# Designing a minibinder for a Cds6 C-terminal domain-containing protein

The target is the Cds6 C-terminal domain-containing protein from Limnohabitans sp. 2KL-1.

Target sequence: MQPTETSGKPDPNIQPESAPAPAIAALKTELGQTSPVVQGSLPSTGDTTAALKTALDQWSTAWRAQDVPTYLGMYAADFLTPQRMSHRDWAQMRSARILGKQKIQHAIRDVQIDQQGLSATVKFTQIYADERTEITDRKTMQWVFREGRWLIKREATD

Starting binder: QKFNPNDFFQMVRDVESGKMGLKEFTKTYKKLHKLGKKEIKELIKKKKLKELGLSDEPVPSNETLKEMMDFLDYMPKQFMKLVKAAQ

Here is the predicted structure of the unmutated complex.
Amino acid sequence: MQPTETSGKPDPNIQPESAPAPAIAALKTELGQTSPVVQGSLPSTGDTTAALKTALDQWSTAWRAQDVPTYLGMYAADFLTPQRMSHRDWAQMRSARILGKQKIQHAIRDVQIDQQGLSATVKFTQIYADERTEITDRKTMQWVFREGRWLIKREATD
Amino acid sequence: QKFNPNDFFQMVRDVESGKMGLKEFTKTYKKLHKLGKKEIKELIKKKKLKELGLSDEPVPSNETLKEMMDFLDYMPKQFMKLVKAAQ
Repeated sequence: MQPTETSGKPDPNIQPESAPAPAIAALKTELGQTSPVVQGSLPSTGDTTAALKTALDQWSTAWRAQDVPTYLGMYAADFLTPQRMSHRDWAQMRSARILGKQKIQHAIRDVQIDQQGLSATVKFTQIYADERTEITDRKTMQWVFREGRWLIKREATD
Repeated sequence: QKFNPNDFFQMVRDVESGKMGLKEFTKTYKKLHKLGKKEIKELIKKKKLKELGLSDEPVPSNETLKEMMDFLDYMPKQFMKLVKAAQ
């Protein structure tokens, strides 16, 4: 009775939005075309997919560069923190982790993107190393497009 | 009792606001930090057993375990900052 119809293990909560192409087309006809330029918040799917790939790379690059403001700025205000930690505590902890390393290496492999309009599920292999540890994980993120940019809403490591 | 990072952050706020004294904070922090180290050692052991196929118990991901280890390194630095600020 799992709505995602996965063969091995049904998972009903992976897809926040499975809107088919017709729903996106309906949004495009609402564009009104003539003149009030809708704030430019209705980009095409191709444009937002390219922006998502860029955002993912920016997230990884900010981590490697230990650029905490850029890194944290990629997270949505309603990002689902682990253990329901307050966003301030989470941000403080994440900042201290990043800035406390001497060197960070981070690489992304095998990216799979499932975009549904202004939401996307992104899965990838993450290879992380610092001066003490090297780890490889499979990571799943949920991104949302808001106010002209992609932001991380959820993240989990398998 | 399980280790919870939220407990540490709440204690810091309680000391800063005057709701908890430094003596009580020191005792509670040392207990919490020791508990966290013990829990990490047990999780590392369980993860190794699962990787060897000797256990089916759920274990945290490598990234989650790394986060916990990094937090244990963070705690004493923040503890010392708070102690120094109170002097």

All structures and effects on binding described here are computer predictions, not laboratory measurements.

## Binder helices 1 and 3

What happens when helix 3 takes K66A and E67D? K66 pairs with target D130 and hydrogen-bonds to T133, but lies near the like-charged K101. E67 forms salt bridges with target R94 and R97.

Predicted binding is stronger, and this variant becomes the current lead. A66 only grazes target T133 and I135, while D67 keeps the R97 bridge. Binder D70 gains a bridge to target R132, and binder Y74 loses its hydrogen bond to target Q92. Removing the lysine's repulsion may help, though the two mutations are not separated here.

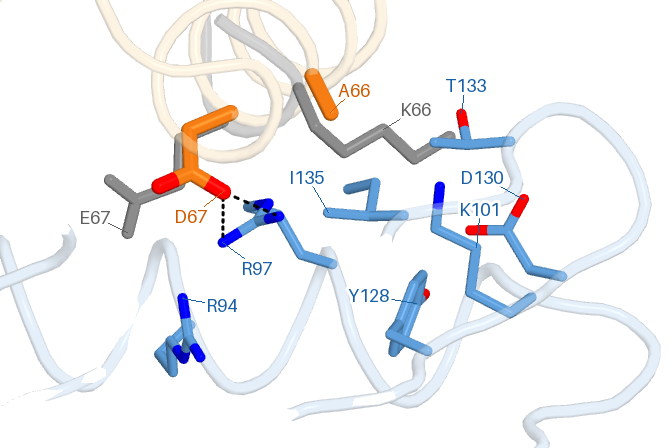
K66A and E67D near target R94, R97, K101 and T133, with old side chains gray, new ones orange and target residues blue. Dashes in these pictures mark polar contacts in a single prediction; some don't hold up in repeat predictions, and the text doesn't count them.

How does N6S fare in helix 1? N6 hydrogen-bonds to the backbone of target Q83.

The mutation makes predicted binding stronger and is carried forward. S6 bonds to target D89 instead, and binder P5 now rests against target M93. The shorter side chain may let helix 1 sit more snugly.

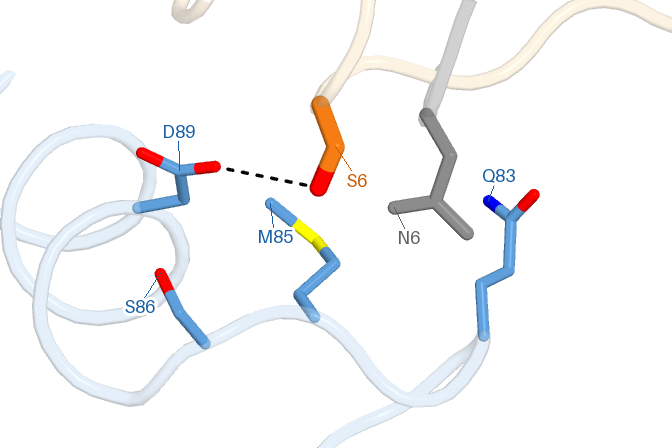
N6S with target Q83, M85, S86 and D89.

What about S6A, S61K and A66G together? S6 bonds to target D89, loop residue S61 rests on target T157, and A66 grazes target T133 and I135.

Predicted binding is far weaker, with no reliable placement of the binder, so the current lead stays. Alanine cannot make serine's hydrogen bond, lysine adds bulk and glycine tends to loosen helices. Any of these could be responsible.

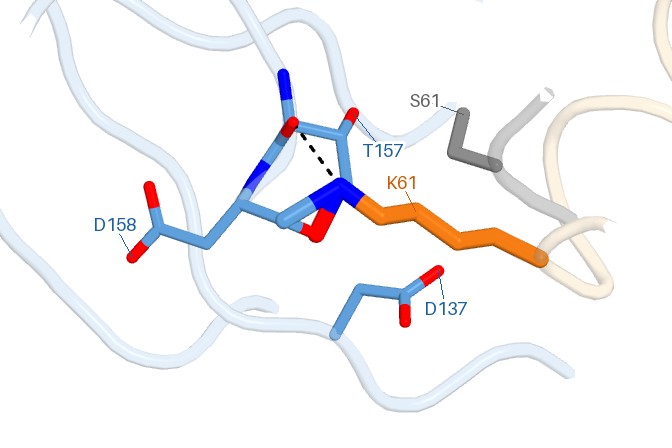
S61K with target D137, T157 and D158.

What follows from R13K with A66E? R13, in helix 1, bridges to target D89 and lies against the like-charged R88. A66 makes only light contact.

The pair is set aside because predicted binding is much weaker. K13 keeps the D89 bridge and E66 adds one to target R132, but the packing on R88 and binder S6's hydrogen bond disappear. Those losses may outweigh the extra salt bridge.

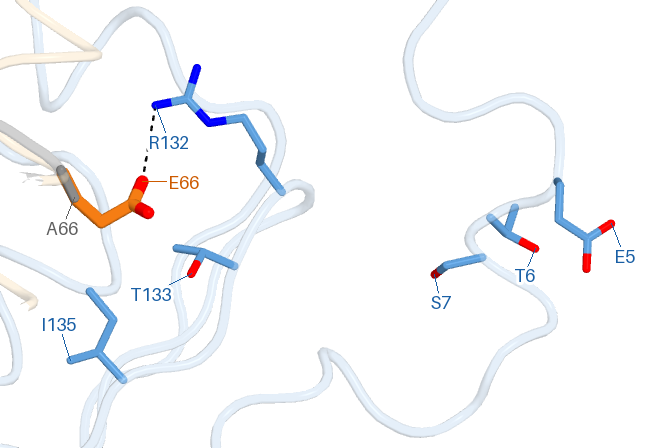
A66E with target R132, T133 and I135.

What does D67P do within helix 3? D67 packs against target R97 and pairs with its charge.

Predicted binding becomes far weaker, no dependable pose emerges, and the variant is dropped. Proline removes the charge and lacks the backbone NH that a helix uses, so it probably disturbs neighboring contacts too.

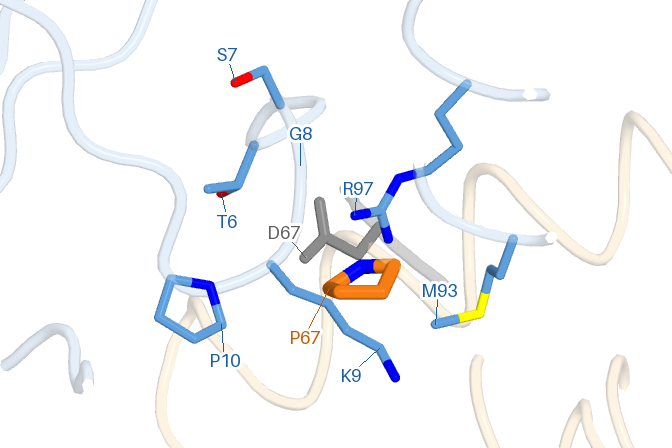
D67P laid onto the earlier design's pose, with target M93 and R97.

How do R13Q and E51G affect things? R13 touches target R88 and D89, while E51, in helix 2, has no lasting target contact.

The current lead stays, as this variant's predicted binding is much weaker. The binder shifts, and neutral Q13 merely brushes R88. Losing the D89 salt bridge is a plausible cause, though G51 could also destabilize helix 2.

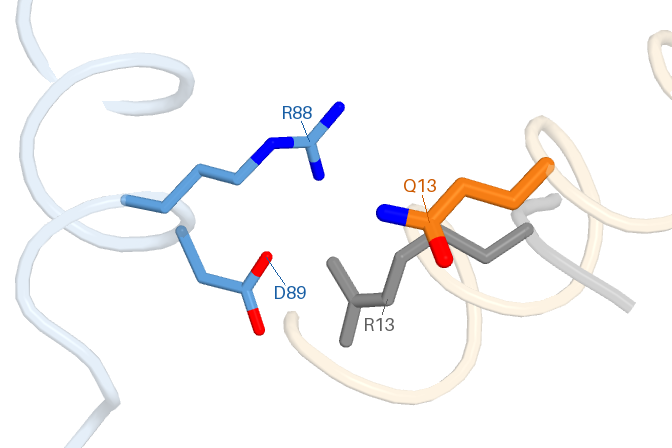
R13Q with target R88 and D89.

## Binder position 63 and the target's strands

What if E63D shortens this helix 3 side chain? E63 hydrogen-bonds to target Q126 and T157 and bridges to K139, close to the like-charged D137.

Predicted binding is far weaker, and E63 stays. D63 bridges to target K139 and R97, but loses both hydrogen bonds and approaches the acidic E155. Glutamate's reach seems to matter, since the charge is unchanged.

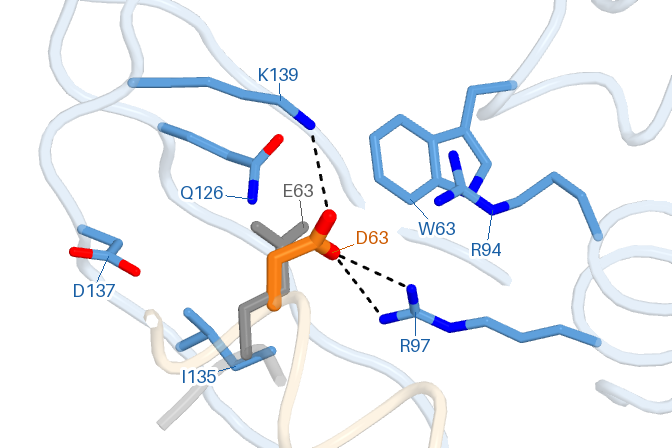
E63D with target R97, Q126, D137 and K139.

What comes of combining F9Y, E63K and D67E? F9, in helix 1, lies against target D89, Q92 and M93. E63 engages target Q126, K139 and T157, and D67 pairs with target R97.

Much weaker predicted binding and an uncertain pose rule this variant out. Placing a positive charge near target K139 is the likeliest cause, although all three mutations arrive together.

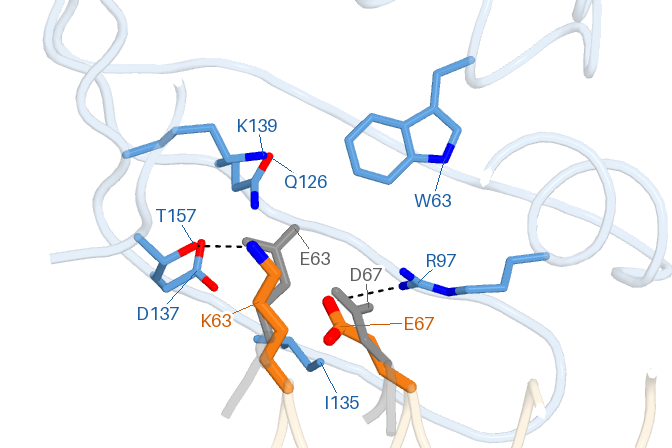
E63K and D67E with target R97, Q126, K139 and T157.

What is the effect of E63Y alone? E63 has its salt bridge to target K139 and hydrogen bonds to Q126 and T157.

The binder finds no convincing position, predicted binding is far weaker, and the current lead stands. A bulky, neutral ring probably cannot replace a carboxylate among these polar partners.

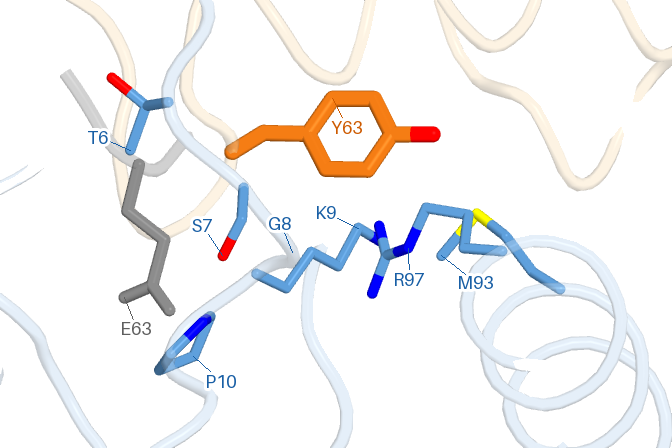
E63Y laid onto the earlier design's pose, with target M93, R97 and residues 6 to 10.

And E63Y with A66I and D70E? Beyond E63's polar contacts and A66's light touch, D70 packs on target R97 and bridges to K101, near the like-charged D130.

Predicted binding is again far weaker, without a reliable pose, and nothing is kept. E63Y does as much alone, so little can be learned about the other two mutations.

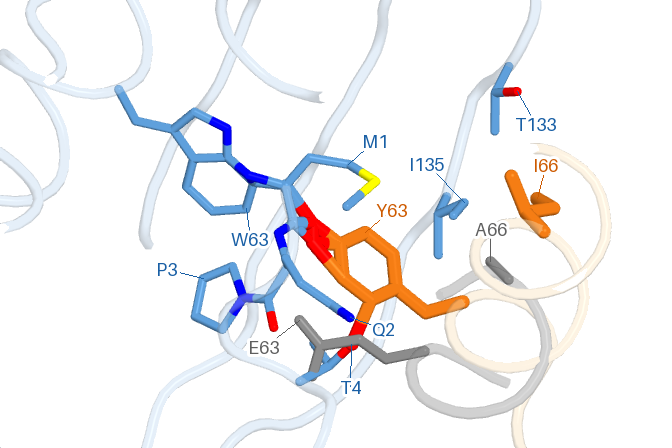
E63Y and A66I with target W63, T133 and I135.

## Helix 3 beside target R94 and R97

What does D67E, a return to the starting residue, do by itself? D67 packs on and bridges to target R97.

This variant has stronger predicted binding and becomes the current lead. The pose shifts, with E67 reaching target R94 while still lying against R97, and binder D70 taking up the R97 bridge. The extra length apparently lets both arginines find partners. This also hints that K66A drove the earlier gain.

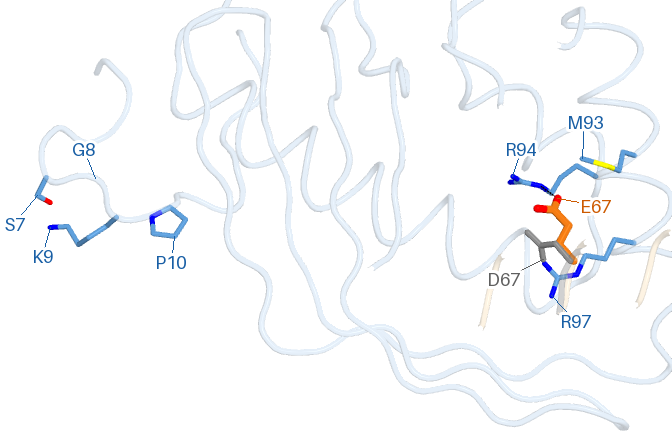
D67E with target M93, R94 and R97.

How do E67A and D70E fare? E67 bridges to target R94, and D70 to target R97, K101 and R132.

Predicted binding turns far weaker and the pose is unresolved, so both are discarded. Alanine removes R94's partner, while a longer acid at position 70 may fit its basic neighbors poorly.

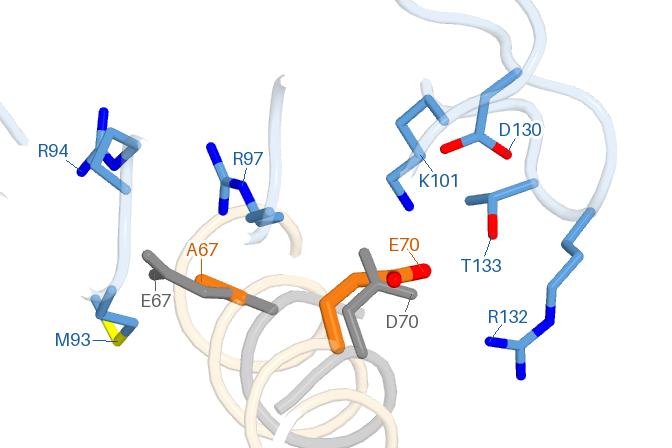
D70E and E67A with target R94, R97, K101 and R132.

What about R13D, A66Q and E67L? R13 pairs with target D89, A66 grazes target R97, T133 and I135, and E67 pairs with target R94.

With much weaker predicted binding and no trustworthy pose, the variant goes no further. D13 would face another acid and L67 cannot form a salt bridge, so losing both charge pairs may explain it.

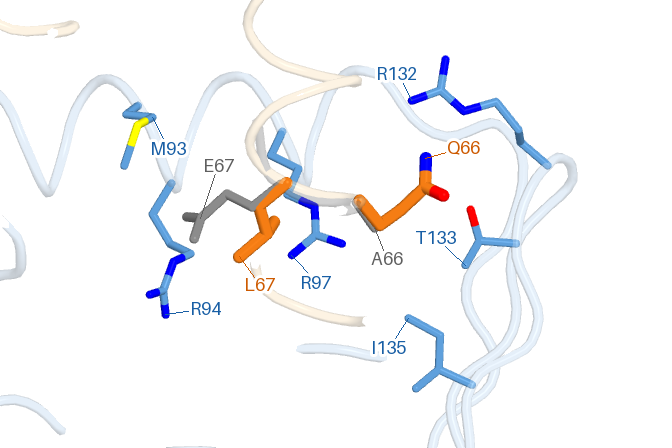
E67L and A66Q laid onto the earlier design's pose, with target R94, R97, T133 and I135.

## Around the target's Q83 loop and M93

What happens with F9Y, G36A and M69I? F9 rests on target D89, Q92 and M93. G36, in helix 2, has no steady target contact, and M69, in helix 3, skims target R132.

Predicted binding is stronger, and all three enter the current lead. Y9 keeps the packing and adds a hydrogen bond to M93's backbone. As the pose shifts, binder F3 gains a backbone hydrogen bond to target Q83. A36 still makes no steady contact, and I69 still skims R132. The new bonds may help, as may alanine's preference for helices, but no mutation can be credited alone.

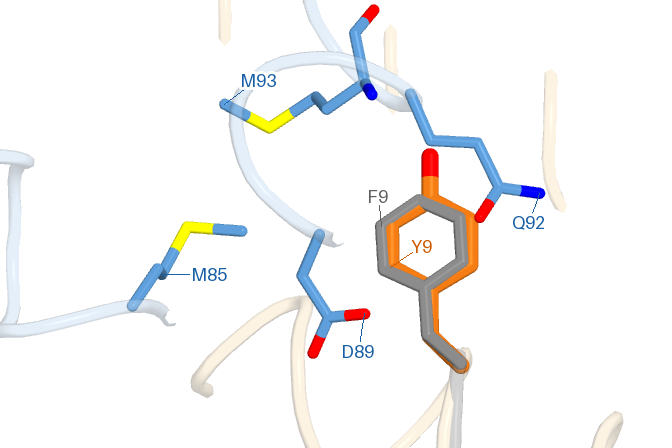
F9Y with target M85, D89, Q92 and M93.

What does F3M do in the binder's N-terminal loop? F3 bonds to target Q83 through its backbone.

Weaker predicted binding leaves F3 in place. M3 has no lasting target contact, so the ring may help position the backbone for that bond.

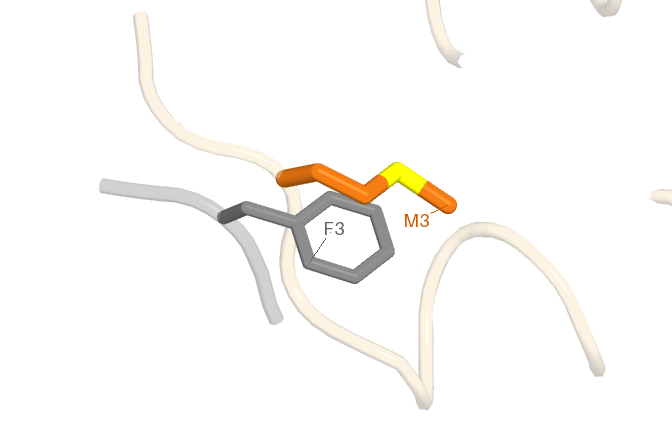
F3M, with no target residue close enough to be drawn.

## Helix 3 along target residues 132 to 137

How does N62G play out at the start of helix 3? N62 packs against target I135.

Predicted binding is far weaker, so N62 is retained. G62 makes a backbone hydrogen bond to target D137, but the binder shifts, losing contacts with target Q83 and the bridge from binder E67 to target R94. The asparagine may help hold the whole binder in register.

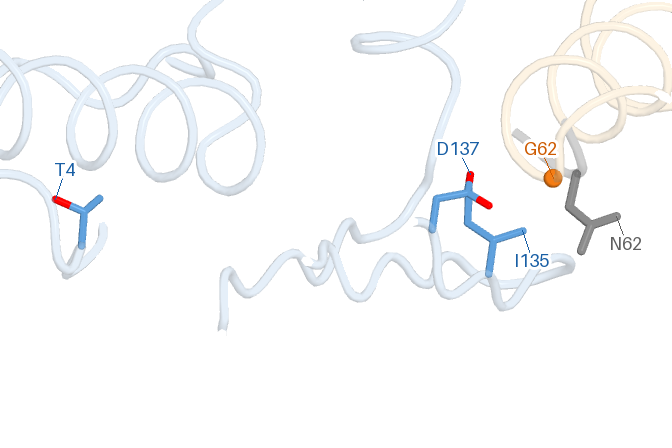
N62G with target I135 and D137.

What about D73E, farther along helix 3? D73 forms a salt bridge with target R132.

The variant shows weaker predicted binding and is not kept. E73 makes the same bridge, so the contacts do not explain the difference.

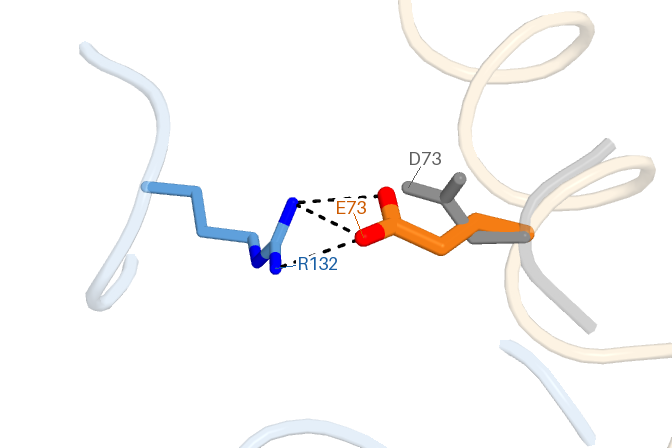
D73E with target R132.

## What this target wants

The best design overall is the variant that introduces F9Y, G36A and M69I, which also carries N6S and K66A. Its interface is confidently modelled, and its predicted binding is far stronger than the starting binder's.

Final binder: QKFNPSDFYQMVRDVESGKMGLKEFTKTYKKLHKLAKKEIKELIKKKKLKELGLSDEPVPSNETLAEMIDFLDYMPKQFMKLVKAAQ

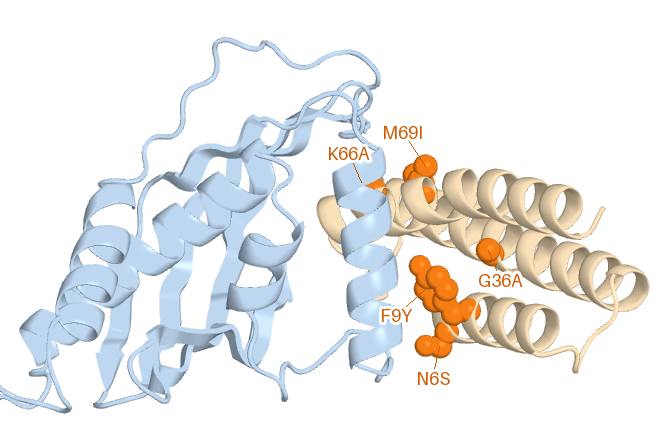
The final complex, with the target pale blue, the binder pale orange and side chains that differ from the start as orange spheres.

The predictions favor an acidic face on helix 3, with side chains of the right length. Glutamate suits binder position 63, reaching target Q126, K139 and T157, and position 67, reaching target R94. Aspartate suits position 73, beside target R132. It also serves at position 70, among target R97, K101 and R132, though alternatives there appear only in combinations. Binder N62, F71 and Y74 pack on target I135, M93 and A96 respectively, and alanine fits at 66.

Near the binder's N-terminus, the predictions favor phenylalanine at 3 and serine at 6. The best design also has tyrosine at 9, against target M93, and arginine at 13, paired with target D89.

They disfavor a shorter or aromatic residue at 63, glycine at 62, proline at 67, and combinations that remove the charge at 13 or 67. Keeping or adding a salt bridge does not by itself ensure stronger predicted binding.